User: The target is the ribonuclease VapC from the Terrabacteria group.

Target sequence: MTPLHEALRGIQSLALDSAPVIYFVEANPRYDAVVTEVFRQFVEGTIRGLTSVVTLTEVLVVPMRIGDSFLARAYRELLLNSTDFATVPVTSEIAIRAAELCARYGLRTPDALQIATALAHRCDAFLTNDARLKQVDAVRVLVLDDLAEEVSGD

Starting nanobody, numbered sequentially: QVQLQESGGGLVQAGGSLRLSCAASGNTSRIVEMGWYRQAPGKERELVASIFSRGGTDYADSVKGRFTISRDNAKNTVYLQMNSLKPEDTAVYYCAAADVISLLLKPGGPEAYNYWGQGTQVTVSS

All structures and outcomes here come from computed predictions of the interface, not from measured affinities.

How is predicted binding affected by the nanobody mutations R30K+L105T?

Expert: Very negatively, in the prediction. In the starting design, R30 of CDR1 lies against target F24, hydrogen-bonds to its backbone and forms a salt bridge with target D32. L105 of CDR3 rests on target E77 and N81. The variant has no reliable docked position. Lysine keeps the charge but lacks arginine's flat, multi-donor tip, and threonine offers less nonpolar surface than leucine, so either could be responsible.

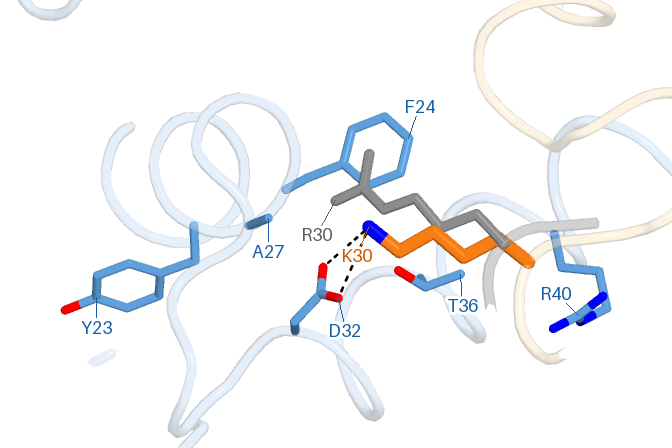
R30K near target F24 and D32, with the old side chain gray, the new one orange and target residues blue. The close-ups each come from a single predicted structure, whose polar contacts are dashed; the discussion ignores those that don't recur across predictions.

User: Does S29G+R30W+I31F tend to improve or spoil modelled binding?

Expert: It tends to spoil it badly, and the model cannot settle on a complex. Binder S29 and I31 only graze the target, around R40, so the most obvious loss is R30's salt bridge, which tryptophan cannot make. Three consecutive mutations could also reshape CDR1.

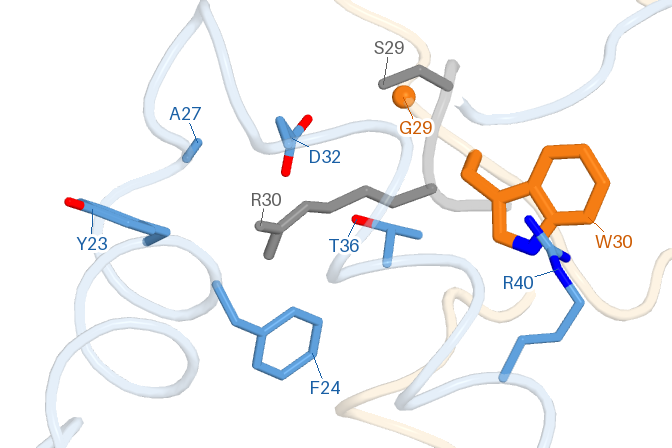
R30W and S29G, overlaid on the earlier design's pose, near target F24, D32 and R40.

User: Is V32T+R54N+L104I predicted to bind better than the working design, worse, or the same?

Expert: Worse, by prediction, so the starting sequence remains the working design. Binder T32 keeps valine's contact with target R40 and adds E44. In CDR2, R54 gives up salt bridges to target E37 and E149, and asparagine meets E44 instead. In CDR3, L104 covers target F24, F39, V43 and D84 and hydrogen-bonds through its backbone to T83. Isoleucine keeps the first three but trades T83 and D84 for L78 and S82. The cost cannot be assigned to one mutation.

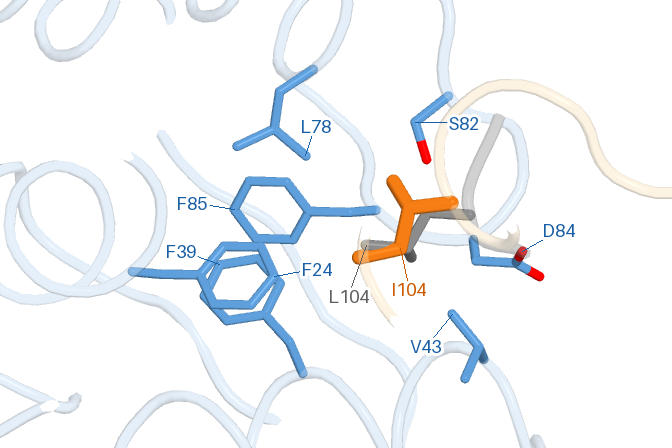
L104I among target F24, F39, V43, L78 and S82.

User: Does R30F+I101V confer improved recognition of the target in the model?

Expert: No, predicted recognition worsens sharply, with no dependable placement of the nanobody. Binder R30 and I101 both touch target F24. Phenylalanine cannot supply arginine's hydrogen bond or charge, and valine shortens the CDR3 side chain, so the pair may undermine that contact from both loops.

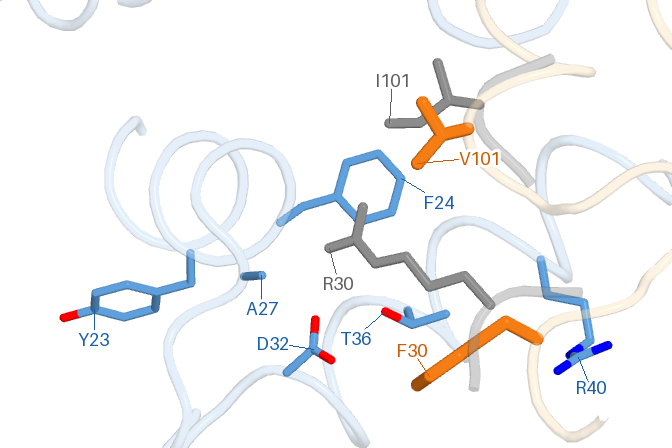
R30F and I101V near target F24, A27 and D32.

User: What effect does V32A+S53D have on computed binding?

Expert: Hardly any is predicted. Binder A32 still reaches target R40. D53 loses serine's hydrogen bond to R40 and sits near the like-charged target E37, but it leans on R40, and the backbones of binder residues 53 and 54 now bond to target E44. Gains and losses may cancel, and the working design stands.

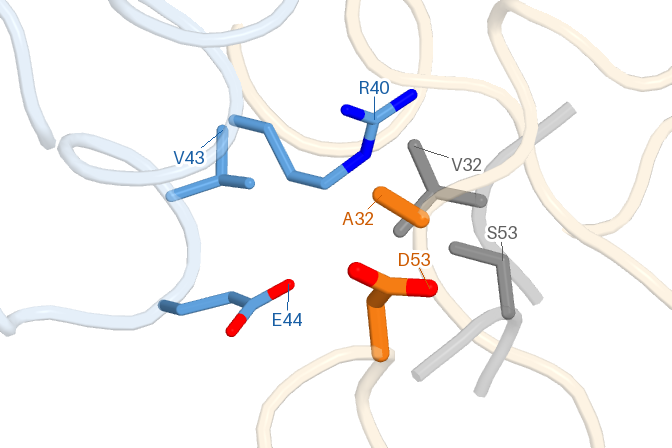
S53D and V32A beside target R40, V43 and E44.

User: Would R30V+R54I+L105V be expected to improve or spoil binding?

Expert: It is expected to spoil it severely, and no convincing complex emerges. The mutations remove the arginines that pair with target D32, E37 and E149, and shorten the side chain against target E77 and N81. Every variant so far that replaces binder R30 loses its docking, which implicates that residue, though it never changes alone.

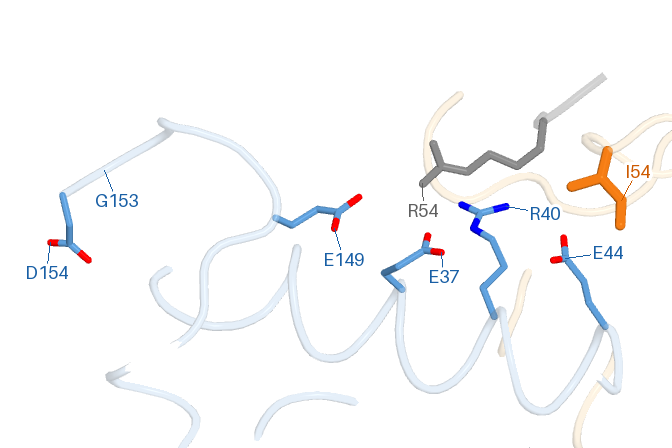
R54I near target E37, R40, E44 and E149.

User: Is S53E+R54H better, worse or the same in the prediction?

Expert: About the same in predicted binding, so it is not kept. Binder E53 turns serine's hydrogen bond with target R40 into a salt bridge, although it approaches the acidic E37. H54 replaces arginine's salt bridges with a hydrogen bond to target E37 and contact with E44. Those bridges appear dispensable, at least alongside E53.

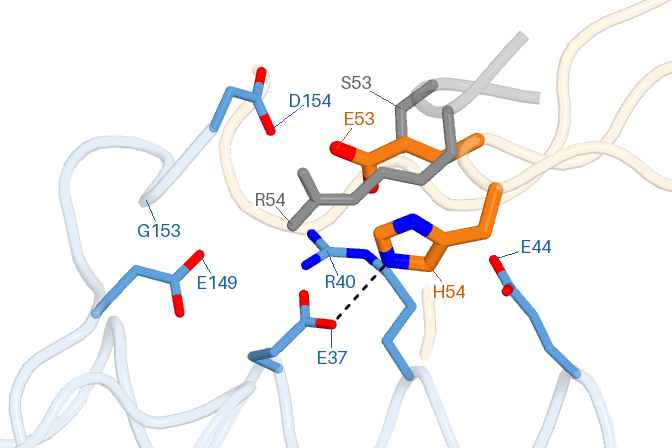
R54H and S53E near target E37, R40 and E44.

User: Does I31E+L103V improve modelled recognition?

Expert: No, predicted recognition is essentially unaffected, and the working design stays. Binder E31 only brushes target R40, as isoleucine does, so the new charge finds no firm partner. V103 keeps leucine's nonpolar contact with target V43.

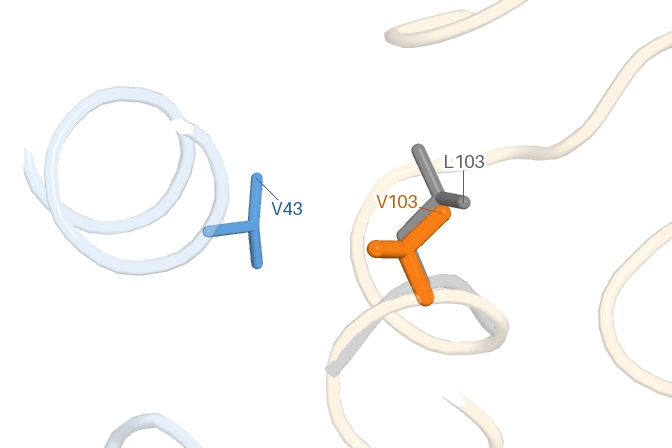
L103V beside target V43.

User: How is predicted binding affected by F52L+G108R?

Expert: Positively, in the model, and this becomes the working design. In CDR2, F52 scarcely reaches target E44, whereas leucine settles against it. In CDR3, G108 has no lasting contact, whereas arginine hydrogen-bonds to the backbone of target V43 and forms a salt bridge with D84. Binder V100 also gains contact with V43. Closer fit and a new charge pair are both plausible contributors.

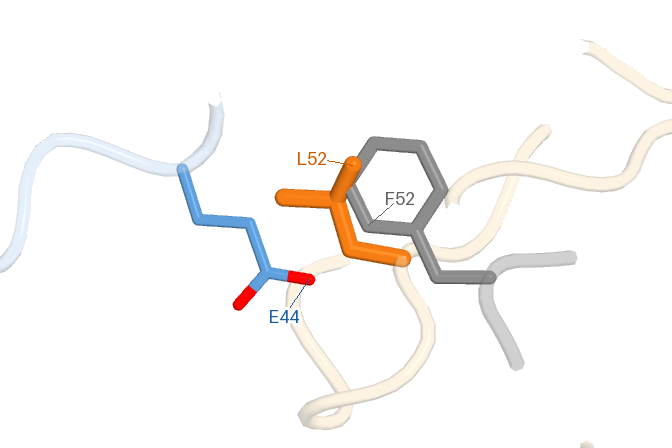
F52L beside target E44.

User: Does V32D+S53T+G56R tend to improve or spoil computed binding?

Expert: It tends to improve predicted binding, so all three join the working design. Binder V32 touches target R40, V43 and E44. Aspartate gives up V43 and puts a like charge near E44, but forms a salt bridge with R40. Binder S53 hydrogen-bonds to R40 and E44, while threonine lies against R40 and bonds to E44 through its backbone. R56 just skims E44, where glycine has no steady contact. Binder I31's backbone and V100 also engage R40, so a fuller hold on that target arginine may explain the gain.

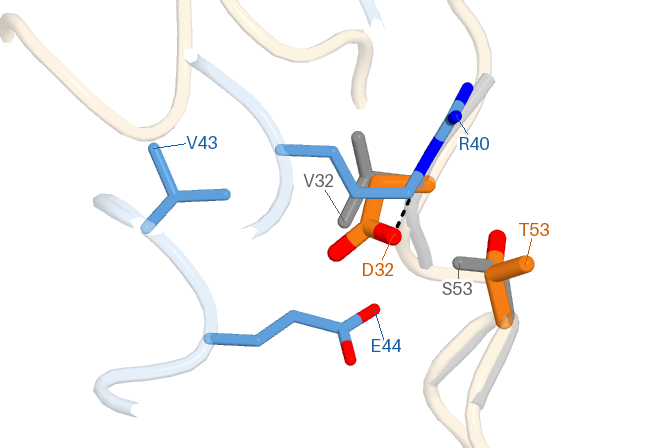
V32D and S53T beside target R40, V43 and E44.

User: Is L105I expected to bind better than the working design, worse, or the same?

Expert: About the same is expected, and leucine stays. Isoleucine keeps the contact with target E77 and adds L78. Next door, binder L104 gains L78 and swaps a hydrogen bond to target T83 for one to S82, while V100 loses target V43. This looks like a rearrangement with no net benefit.

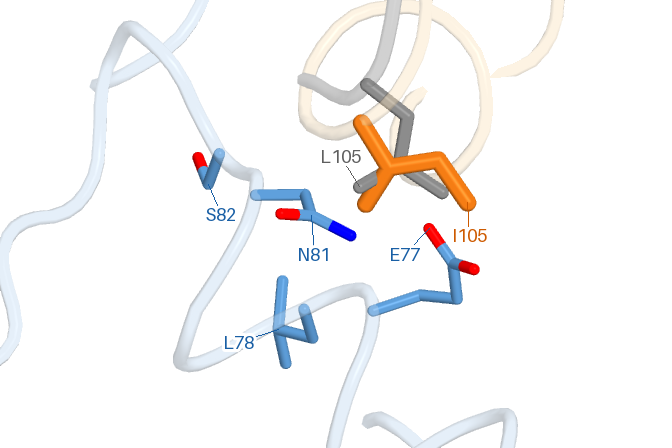
L105I near target E77, L78, N81 and S82.

User: Does L52D+T53R+L103F confer better predicted recognition?

Expert: No, modelled recognition becomes far worse. Binder D52 loses leucine's contact with target E44, plausibly because both are acidic. R53 loses threonine's backbone bond to E44 and brings positive charge up to target R40. F103 hardly reaches target V43, which leucine contacts well. Binder D32 also stops resting against R40 and E44. Charge repulsion and poor fit may both contribute.

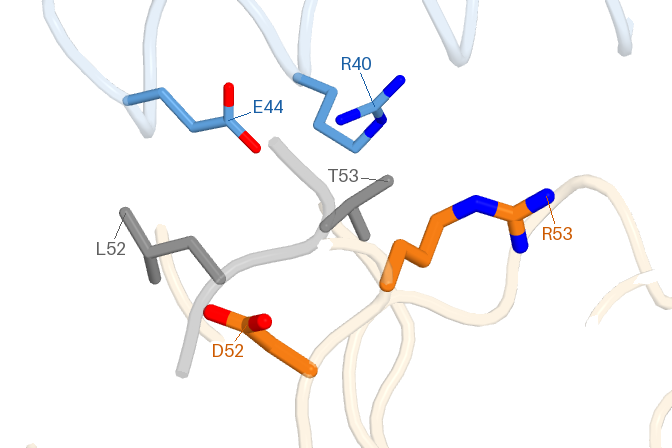
T53R and L52D near target R40 and E44.

User: How does R54K affect modelled binding?

Expert: It doesn't, really, in the prediction. In the current working design, binder R54 simply lies against target E44. Lysine keeps that contact and adds a backbone hydrogen bond to E44 and a salt bridge with target E37. The extra contacts bring no clear advantage, so it is not adopted.

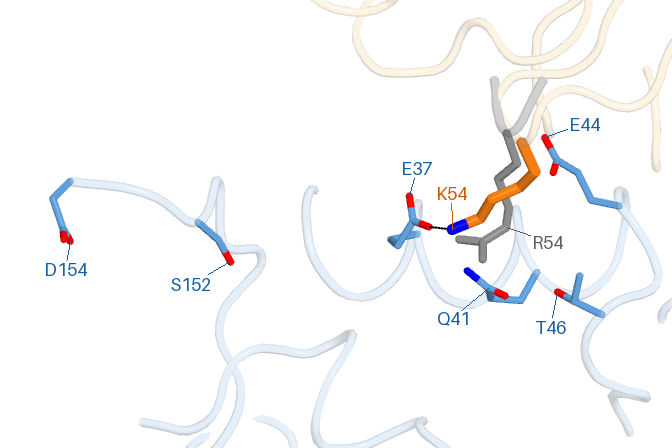
R54K near target E37, Q41 and E44.

User: And is R54I predicted to improve or spoil binding?

Expert: It is predicted to spoil it, and is dropped. Isoleucine still touches target E44 and gains a backbone hydrogen bond to it, while binder R56 bonds to E44's backbone. The contacts don't explain the decline. A stiff, branched, nonpolar side chain may suit this loop or its acidic surroundings poorly.

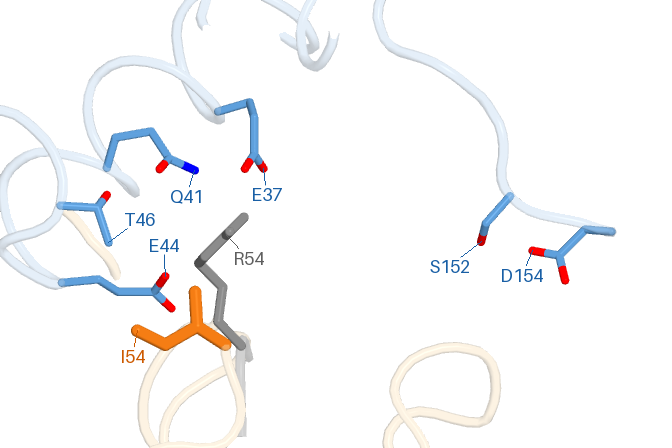
R54I near target E37, Q41 and E44.

User: Is R54G better, worse or the same for computed binding?

Expert: Better, by prediction, and G54 enters the working design. Arginine's side-chain contact with target E44 disappears, the glycine backbone bonds to E44, and binder R56 bonds to E44's backbone. The isoleucine variant has both bonds too, so they alone cannot account for the gain. Glycine may let CDR2 adopt this arrangement with less strain or crowding.

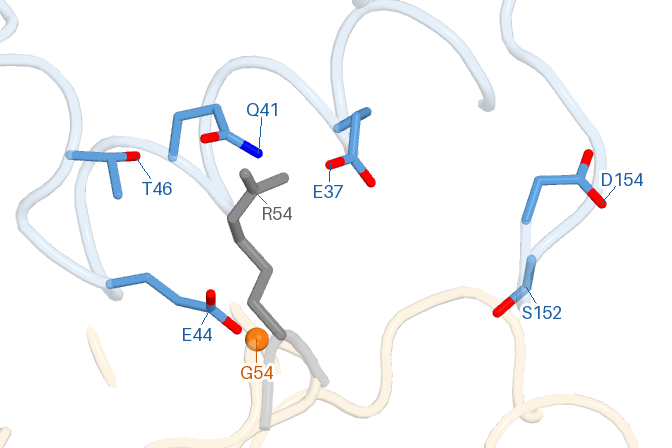
R54G near target E37, Q41 and E44.

User: Does S29R+N114Q improve recognition in the model?

Expert: No, predicted recognition is about unchanged, and neither is kept. Binder S29 now bonds to target R40 through its backbone, which arginine does equally while adding contact with target A33. Binder position 114, in CDR3, makes no sustained contact as either residue.

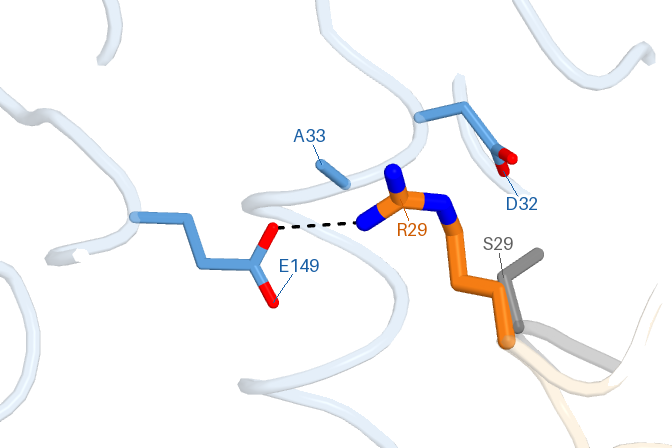
S29R near target D32, A33 and E149.

User: How is predicted binding affected by S29R+L103V+L105I?

Expert: Negatively, in the model, so the working design stands. Binder R29 keeps the backbone bond to target R40 and adds A33 and a salt bridge with target D32. V103 still meets target V43, and I105 adds target L78 to E77. However, binder D32 loses contact with target E44, and V100 with V43. Each mutation appears in an earlier neutral variant, so small shifts may add up, or the changed background may matter.

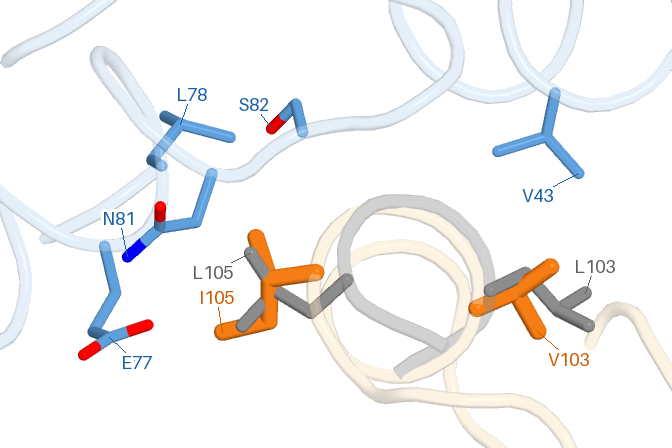
L105I and L103V near target V43, E77 and L78.

User: Does I101K+L104M+P107D tend to improve or spoil modelled binding?

Expert: It seems to do neither in the prediction, and is not carried forward. Binder K101 keeps isoleucine's contact with target F24, bonds to its backbone and pairs with target D32, while binder R30 lets go of F24. M104 preserves leucine's nonpolar contacts and adds target L78, but loses the hydrogen bonds to T83. D107 sits near the like-charged target E77, where proline by now has no steady contact. Lysine may be taking over part of R30's role.

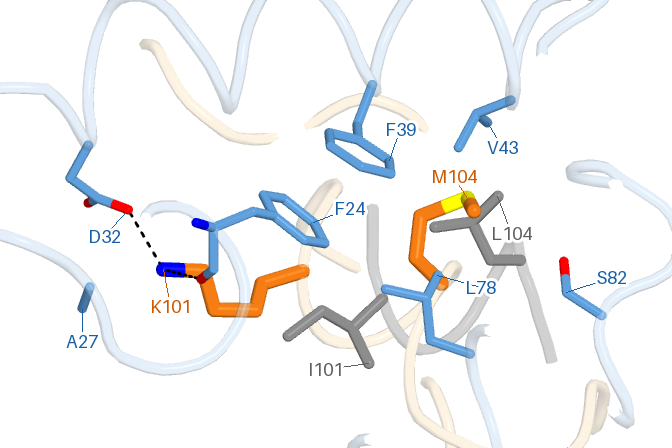
L104M and I101K among target F24, D32, F39 and V43.

User: Which design comes out best overall?

Expert: The one carrying V32D+F52L+S53T+R54G+G56R+G108R. Its modelled interface is confident, and it is predicted to bind far better than the start.

Final sequence: QVQLQESGGGLVQAGGSLRLSCAASGNTSRIDEMGWYRQAPGKERELVASILTGGRTDYADSVKGRFTISRDNAKNTVYLQMNSLKPEDTAVYYCAAADVISLLLKPRGPEAYNYWGQGTQVTVSS

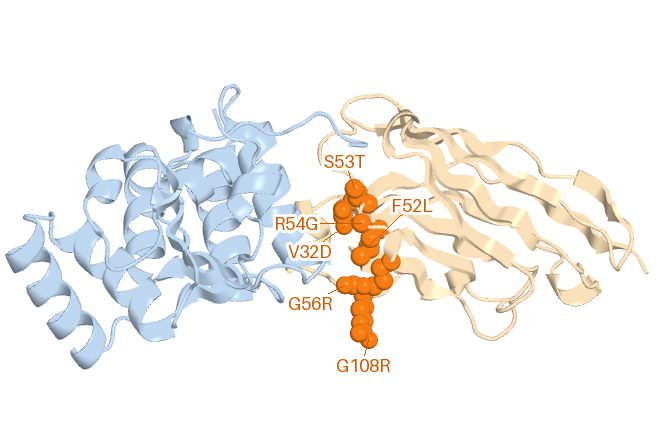
The whole final complex, with the target pale blue, the binder pale orange and side chains that differ from the start as orange spheres.

User: What does this target want from a binder?

Expert: The predictions favor nonpolar CDR3 side chains over target F24, F39 and V43, supplied by binder V100, I101, L103 and L104, with L105 against target E77. Similar aliphatic residues are sometimes tolerated, but several swaps together can cost. They also favor keeping binder R30, which joins target F24's backbone to target D32.

Around target R40 and E44, they favor an acid at binder position 32, leucine at 52, a small polar residue at 53 and glycine at 54, with backbone hydrogen bonds doing much of the work and R56 reaching E44's backbone. Only G54's benefit is isolated. R108 arrives in an improved variant, but its contacts do not persist in the final model.

They argue against isoleucine at binder position 54 and, from combined mutations only, against replacing R30, putting an acid at 52 or a base at 53 near like charges, or placing a bulky aromatic at 103. An extra salt bridge does not by itself promise better predicted binding.